Engineer: The target is a mannose-6-phosphate isomerase-like protein of the cupin superfamily, from Actinomycetes.

Target sequence: MSGKYDHLFVTNFKECASDMVYEGDVAGQRLPPNLSEPLAAMRAADVASASTYITTSWVSQIDHEVEWVREHEHIYDEVLMFVGNDPNNQNDLGGEVYMTIEGEKHVFTTTTSVFIPAGTKHCPLGFHKVDRPFLFFAVALSGTGNYMP

Starting minibinder: HRFTEEELSELIAELAAEEIEENEGDPDWVAYLQSPEFQQHLEEFKQIMLQNPNPDNEAKLKRYFKIFIAWARALFERDLAEARRSGRGPRRR

The two are predicted to dock like this:
């Protein structure tokens, strides 16, 4: 399909782990067994005019606790999204996620978005258990479509 | 009170110079702060500050710069440790 707006669509998400050179995310920390490789849903490498960087991963079933992301902070605003996969019960996540904000642990079992202002220490992030797969998105509201910690 | 690009460039250059001055006792870090790699990161930091709606005064900019510099230091220290274990100095690209 060819059209004047085709360049704005990302229709085949590419693996983007190579963009993520931040020490906290890659320094001897392996991707948990229930996480897919991160895919770029939106970035400047795929859409030149994009001013945000968005990744997505599937979080698969696991019957025990797994820690995923360690405490860190960013110089930009960020949104994390945890989206359930049941169209008949869209608010049910299918798992139990824990997320720490400035040292305070929060636990949720529902479809949830988290707004993290620039400079806010956040994580550990992990799962107490996951009964059904769900989607995760990370949105860097940086004004650039390039990955920057 | 939002900064122009010229104002940000001047303020960020001052902050980077202060970091060098405060760390004269760490020559490897000072050398990194003067490297092309760090200058590329510094330009990216500026671009984020231009589009981040939060920095409307020097105190906010300084706080964000401290976060940025702590991250850059962690990356630098990891790379230095890797170079020492491999028997090679930092690589140029």
């Amino acid at each position: 399909m060819s059209g004047k707006y085709d360049h704005l669509f990302v229709t085949n998400f590419k693996e983007c782990a190579s963009d993520m050179v931040y020490e906290g995310d890659v320094a001897g920390q392996r991707l948990p067994p229930n996480l897919s490789e991160p895919l770029a849903a939106m970035r400047a490498a795929d859409v030149a005019s994009a001013s945000t960087y968005i990744t997505t991963s599937w979080v698969s079933q696991i019957d025990h606790e797994v820690e995923w992301v360690r405490e860190h902070e960013h110089i930009y605003d960020e949104v994390l999204m945890f989206v359930g996969n049941d169209p008949n019960n869209q608010n049910d996540l299918g798992g139990e996620v824990y997320m720490t904000i400035e040292g305070e642990k929060h636990v949720f079992t529902t479809t949830t978005s988290v707004f993290i202002p620039a400079g806010t220490k956040h994580c550990p992030l992990g799962f107490h258990k996951v009964d059904r797969p769900f989607l995760f998105f990370a949105v860097a509201l940086s004004g650039t479509g390039n990955y920057m910690p | 009170h939002r900064f122009t690009e010229e104002e940000l460039s001047e303020l960020i250059a001052e902050l980077a110079a202060e970091e060098i001055e405060e760390n004269e006792g760490d020559p490897d870090w000072v050398a990194y702060l003067q490297s092309p790699e760090f200058q590329q990161h510094l330009e990216e930091f500026k671009q984020i500050m231009l589009q981040n709606p939060n920095p409307d005064n020097e105190a906010k900019l300084k706080r964000y710069f401290k976060i940025f510099i702590a991250w850059a230091r962690a990356l630098f220290e990891r790379d230095l440790a890797e170079a020492r274990r491999s028997g090679r100095g930092p690589r140029r690209r």

All structures and binding changes here are computed predictions, not measurements.

What is the expected affinity change for the first trial, A74V/R78H?

Analyst: None to speak of is predicted. On binder helix 4, Ala74 only grazes target Glu23, and Arg78 has no steady partner. Val74 and His78 both rest against target Tyr22, but the added contact brings no clear benefit. The starting sequence remains the working design.

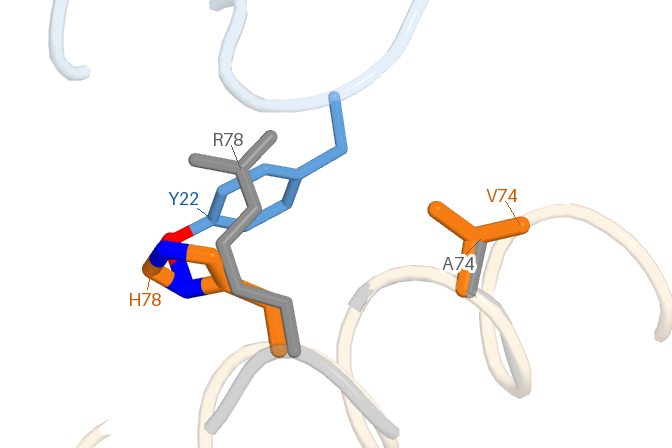
A74V and R78H near target Tyr22, with the old binder laid onto the new pose, old side chains gray, new ones orange and target residues blue. These views use one predicted model apiece and draw its polar contacts as dashes; the discussion ignores those that don't recur across predictions.

Engineer: Could F45L/W71L give the binder a tighter hold on the target?

Analyst: No, a looser hold is predicted. Binder Phe45, on helix 3, lies against target Ile75, while Trp71, on helix 4, spans target Tyr22, Met148 and Pro149. The mutant cannot be placed reliably. Leucines may be too small to cover these surfaces, though either mutation could be responsible.

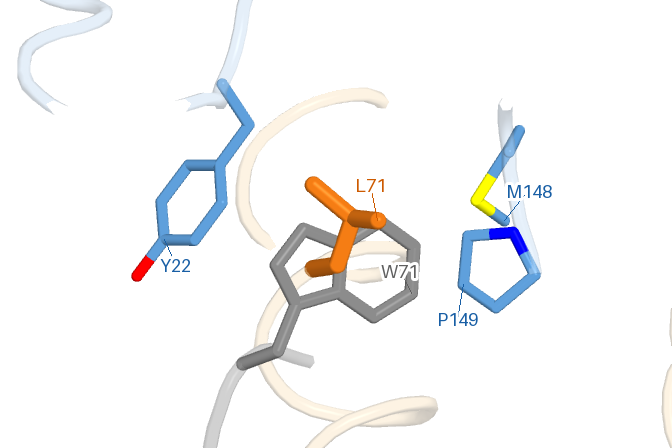
W71L with target Tyr22, Met148 and Pro149.

Engineer: What is your best estimate: does I48H/N52W strengthen, weaken or preserve binding?

Analyst: It weakens binding, by this estimate. Binder Ile48, on helix 3, meets the nonpolar side chains of target Ile75 and Met148, and binder Asn52, in a loop, skims target Ile75 and Tyr76. A polar histidine or a bulky tryptophan might fit poorly here, but the mutant's position is too uncertain to tell.

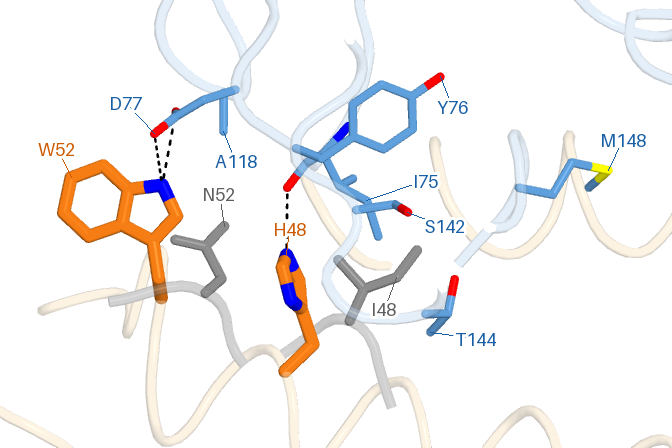
I48H and N52W among target Ile75, Tyr76, Asp77 and Met148.

Engineer: Would L75R/R78N strengthen the binder's grip?

Analyst: No, predicted binding stays roughly where it was. On helix 4, binder Leu75 hardly reaches target Val21, whereas the longer Arg75 leans on target Tyr22. Binder position 78 has no lasting contact before or after. Reaching Tyr22 is again not enough, and the working design is unchanged.

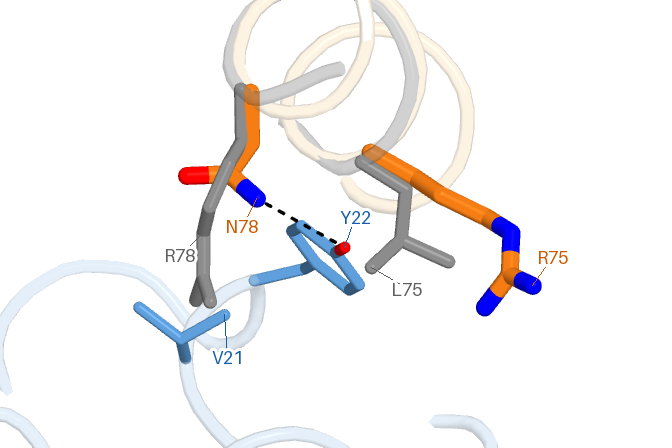
L75R and R78N near target Val21 and Tyr22, with the old binder laid onto the new pose.

Engineer: N52D: keep or toss, binding-wise?

Analyst: Either, as predicted binding is unaffected, so the working design retains Asn52. Aspartate gives up this loop position's faint touch on target Ile75 and Tyr76. Elsewhere, binder Tyr64, Ile67 and Ala74 pick up target Gly119, Pro149 and Val21, respectively, to no net advantage.

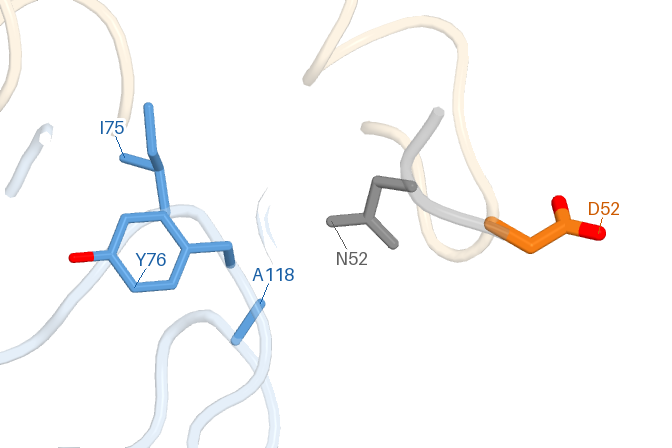
N52D beside target Ile75, Tyr76 and Ala118.

Engineer: Could E24P/N52S weaken the interaction?

Analyst: Unlikely; it is predicted to strengthen it, and both mutations enter the working design. Binder position 24 lies in a loop and has no steady target contact in either form. Ser52 trades asparagine's light touch on target Ile75 and Tyr76 for one on Ala118, and binder Ile67 gains target Pro149. Proline may stiffen its loop, or the smaller serine may fit more easily, but the contacts don't settle the cause.

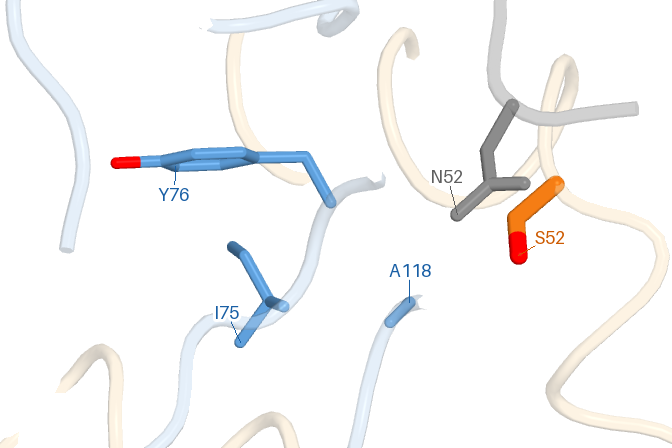
N52S beside target Ile75, Tyr76 and Ala118.

Engineer: What affinity change is expected from A74Y/R91Q?

Analyst: A decrease is expected. Binder Ala74 now just brushes target Val21 and Asp25. Tyr74 lies against target Tyr22 and Asp25 and hydrogen-bonds to the latter, but binder Glu44 loses contact with target Asn146. Binder loop position 91 has no steady partner either way. The large ring might shift the binder, although its effect isn't isolated.

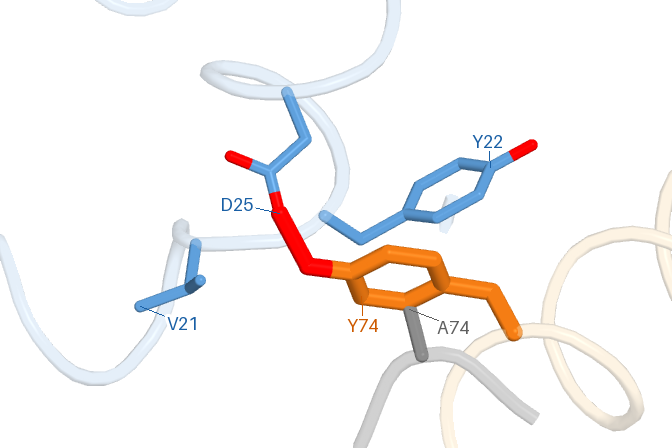
A74Y with target Val21, Tyr22 and Asp25.

Engineer: Could R78Q/R91Q tighten the hold?

Analyst: No, the modelled hold is looser. In this working design, binder Arg78 touches target Val21 and hydrogen-bonds to the backbone of target Ser18, while binder Arg91 remains unengaged. No dependable placement emerges for the mutant. Glutamine's shorter reach at 78 could matter, as could the loss of positive charge.

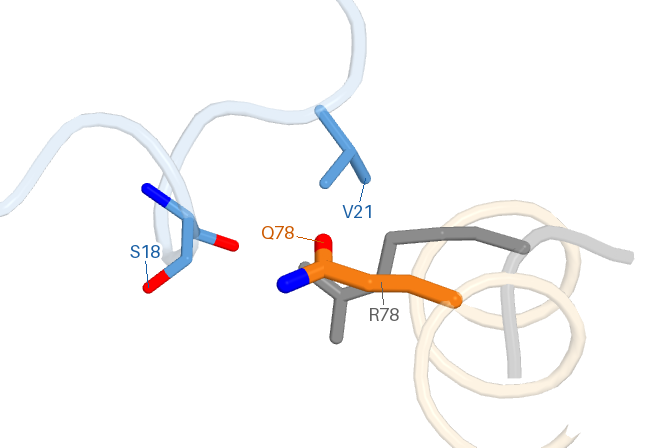
R78Q with target Ser18 and Val21.

Engineer: By your estimate, does Y64F strengthen, weaken or preserve binding?

Analyst: It strengthens binding greatly, by this estimate, and joins the working design. On helix 4, binder Tyr64 sits against target Ile75 and Gly119. Phe64 keeps both and adds target Ala118, while binder Glu44 gains a hydrogen bond to target Thr144. Only a hydroxyl is removed, which suggests that this largely nonpolar patch prefers a ring with no polar group to bury.

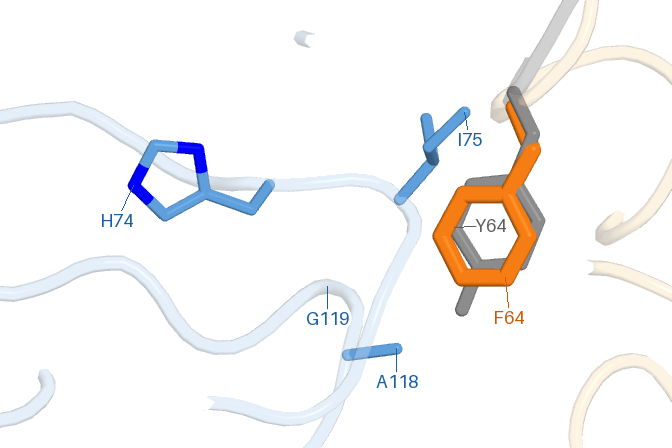
Y64F with target His74, Ile75, Ala118 and Gly119.

Engineer: Would F45I strengthen the grip?

Analyst: No, it sharply weakens the predicted grip. Binder Phe45 contacts target Ile75, and with isoleucine there is no trustworthy bound arrangement. Both side chains are hydrophobic, so the ring's size or flat shape probably matters, either against the target or in supporting the binder's fold.

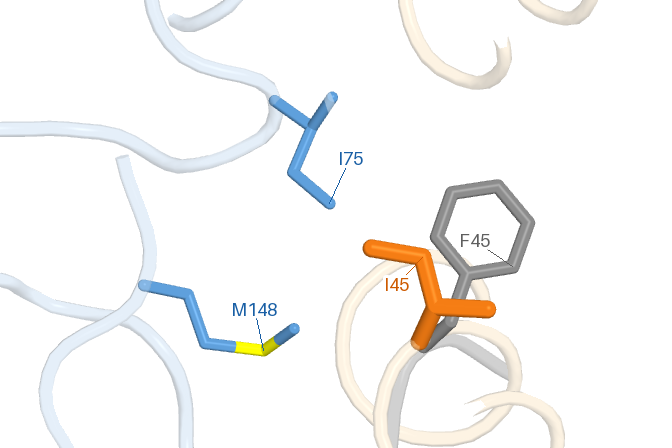
F45I with target Ile75 and Met148.

Engineer: R63L/A74M: keep or toss?

Analyst: Toss; computed binding is far worse. Binder Arg63, on helix 4, forms a salt bridge with target Glu73 and a hydrogen bond to the backbone of target Gly119. Leucine can make neither. Binder Met74 reaches target Tyr22 and binder Gln51 gains target Gly143, but binder Phe64, Ile67 and Ala70 lose target Gly119, Pro149 and Tyr22, respectively. Losing the charged anchor is a plausible cause, though methionine may contribute.

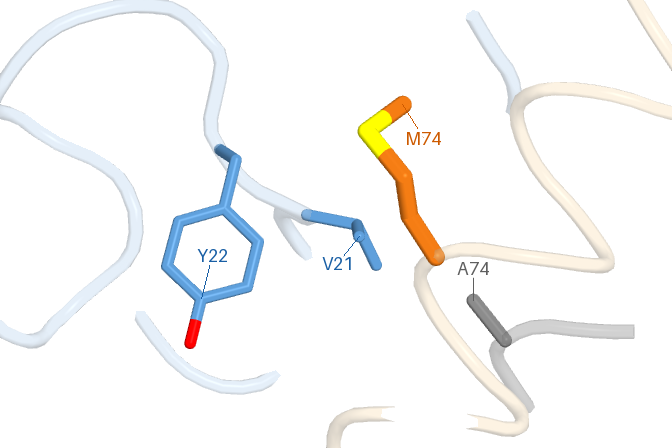
A74M with target Val21 and Tyr22.

Engineer: Could I48V/L75M weaken the interaction?

Analyst: Yes, it is predicted to weaken it greatly. Binder Ile48 contacts target Ile75, Tyr76 and Met148, and the smaller valine exchanges Met148 for Ser142. Binder position 75 goes from grazing target Val21 to resting on Tyr22, and binder Glu44 loses its hydrogen bond to target Thr144. Those losses may explain the drop, but neither mutation can be blamed alone.

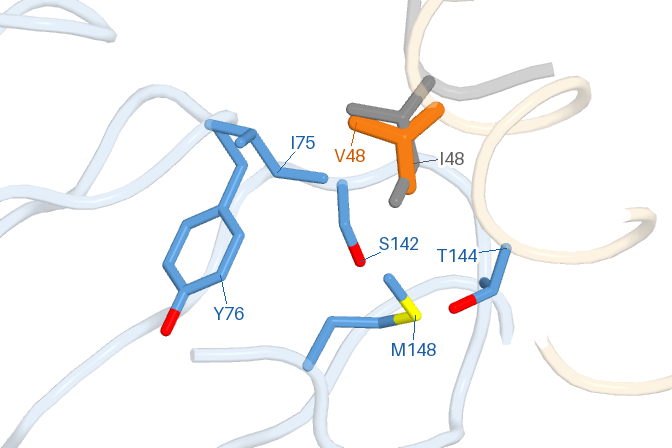
I48V with target Ile75, Tyr76, Ser142, Thr144 and Met148.

Engineer: What is the expected affinity change for I48Q/A74V?

Analyst: A large decrease is expected. Binder Gln48 keeps target Ile75 but loses Tyr76 and Met148, and binder Glu44 no longer hydrogen-bonds to target Thr144 or Asn146. Binder Val74 settles against target Val21 and Tyr22. Since A74V was tolerated in the first trial, I suspect the polar glutamine in a hydrophobic site.

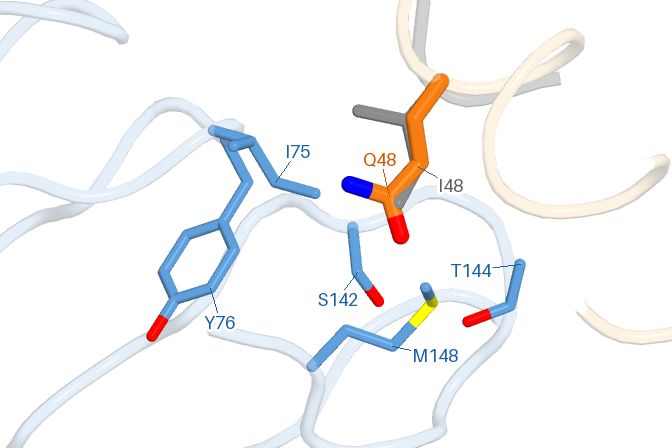
I48Q with target Ile75, Tyr76, Ser142, Thr144 and Met148.

Engineer: Could R78I give a tighter hold?

Analyst: No, a much looser one is predicted. Binder Ile78 touches target Val21 as arginine does, yet the hydrogen bond from binder Glu44 to target Thr144 disappears. Arginine's long, charged side chain may help seat this working design, but the local contacts don't explain so large a change.

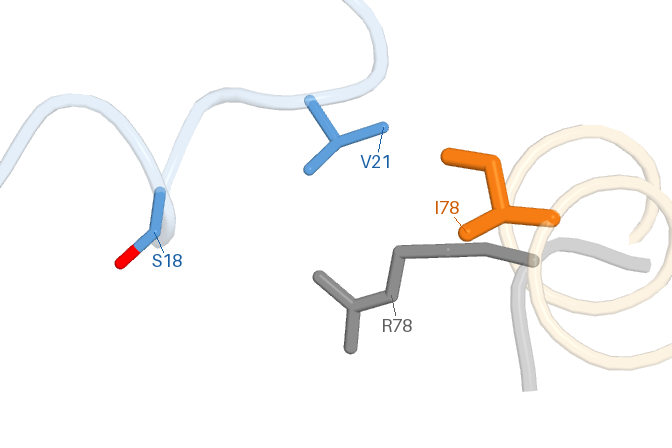
R78I with target Ser18 and Val21.

Engineer: Would you estimate that I48P strengthens, weakens or preserves binding?

Analyst: It weakens binding severely, by this estimate. Where binder Ile48 nestles against target Ile75, Tyr76 and Met148, proline only skims Ile75, Tyr76 and Ser142. Binder Glu44 again loses its bond to target Thr144. Proline lacks the backbone hydrogen that a helix relies on, so it may distort helix 3 as well as leave a gap.

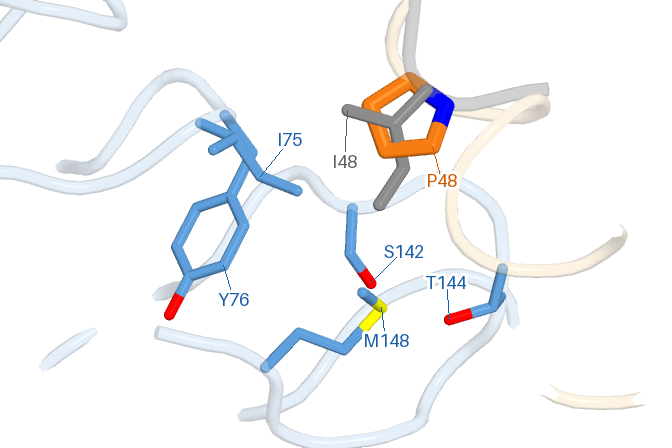
I48P with target Ile75, Tyr76, Ser142, Thr144 and Met148.

Engineer: Would E44D/I48V strengthen the grip?

Analyst: Yes, it strengthens predicted binding, and both mutations join the working design. On helix 3, Asp44 preserves glutamate's hydrogen bonds to target Thr144 and Asn146 and its contact with Met148. Binder Val48 holds target Ile75, Tyr76 and Met148 and adds Ser142, while binder Gln51 gains target Ser142 and Gly143. Two shorter side chains may let the helix sit closer. I48V fared poorly alongside L75M, so the accompanying mutation appears to matter.

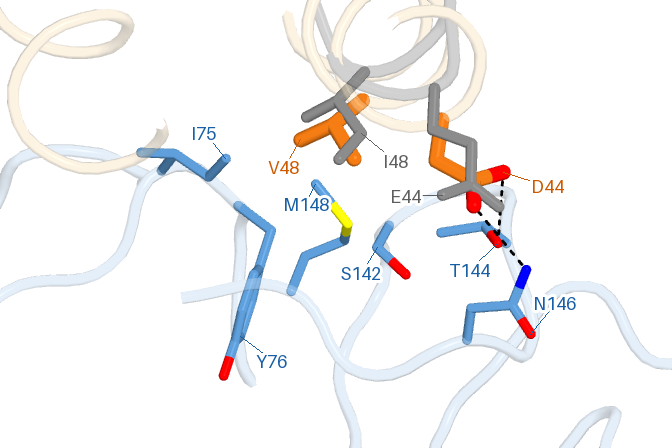
E44D and I48V with target Ile75, Tyr76, Ser142, Thr144, Asn146 and Met148.

Engineer: D44E/F64Y: keep or toss?

Analyst: Toss; modelled binding falls steeply. Binder Glu44 keeps its bond to target Asn146 but loses Thr144 and Met148, and binder Gln51 loses target Ser142. Binder Tyr64 meets target Ile75, Ala118 and Gly119, as phenylalanine does, but restores the hydroxyl whose removal helped earlier. Both reversions could contribute.

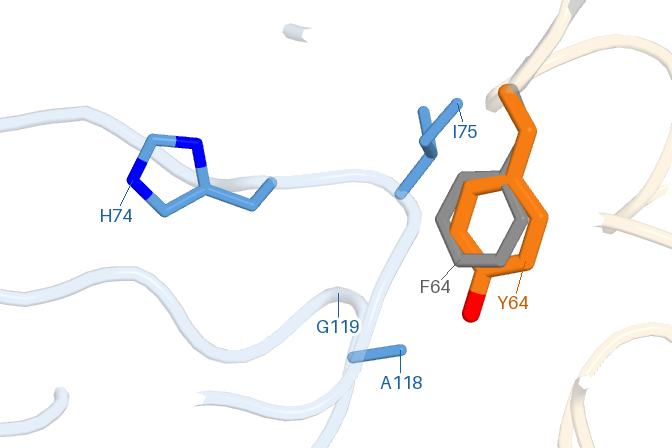
F64Y with target His74, Ile75, Ala118 and Gly119.

Engineer: Could R63L/A70V weaken the interaction?

Analyst: Yes, a much weaker interaction is predicted. Binder Leu63 forfeits the salt bridge to target Glu73. Further along helix 4, Ala70 rests on target Tyr22, whereas the bulkier valine merely brushes target Val26. Binder Asp44 loses its bond to target Asn146, and binder Gln51 and Trp71 lose target Ser142 and Tyr147, respectively. Both trials containing R63L fare badly, which implicates it without isolating it.

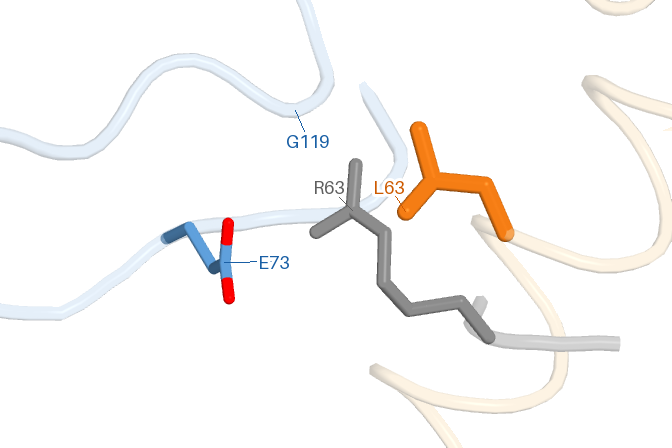
R63L with target Glu73 and Gly119.

Engineer: Which design is best overall?

Analyst: The one carrying E24P/E44D/I48V/N52S/Y64F. It is predicted to bind far better than the start, with a confidently modelled interface.

Final sequence: HRFTEEELSELIAELAAEEIEENPGDPDWVAYLQSPEFQQHLEDFKQVMLQSPNPDNEAKLKRFFKIFIAWARALFERDLAEARRSGRGPRRR

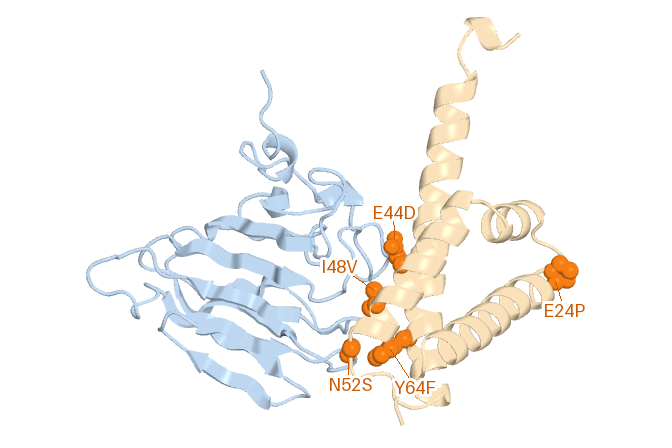
The final complex, with the target pale blue, the binder pale orange and side chains that differ from the start as orange spheres.

Engineer: What does this target want from a binder?

Analyst: The predictions favor a hydrophobic center on binder helices 3 and 4. Binder Phe45, Val48, Met49, Phe64 and Ile67 gather around target Ile75, while binder Phe68 and Trp71 cover target Met148, with the tryptophan extending to target Tyr22, Tyr147 and Pro149. The clearest preferences are for phenylalanine over tyrosine at 64 and over isoleucine at 45. Position 48 suits a branched nonpolar side chain, with valine favored when paired with Asp44.

Around that center, they favor polar anchors: a short acid at binder position 44 for target Thr144 and Asn146, arginine at 63 for target Glu73, and arginine at 78 for the target's Ser18 backbone. Binder Ser52 also hydrogen-bonds to target Asp77 in the final model.

They argue against proline at binder position 48 and isoleucine at 78. Less directly, paired mutations caution against polar residues at 48 and against replacing Arg63 or Trp71 with leucine. Reaching for target Tyr22 from binder position 74 or 75 brings no predicted gain in any combination tried.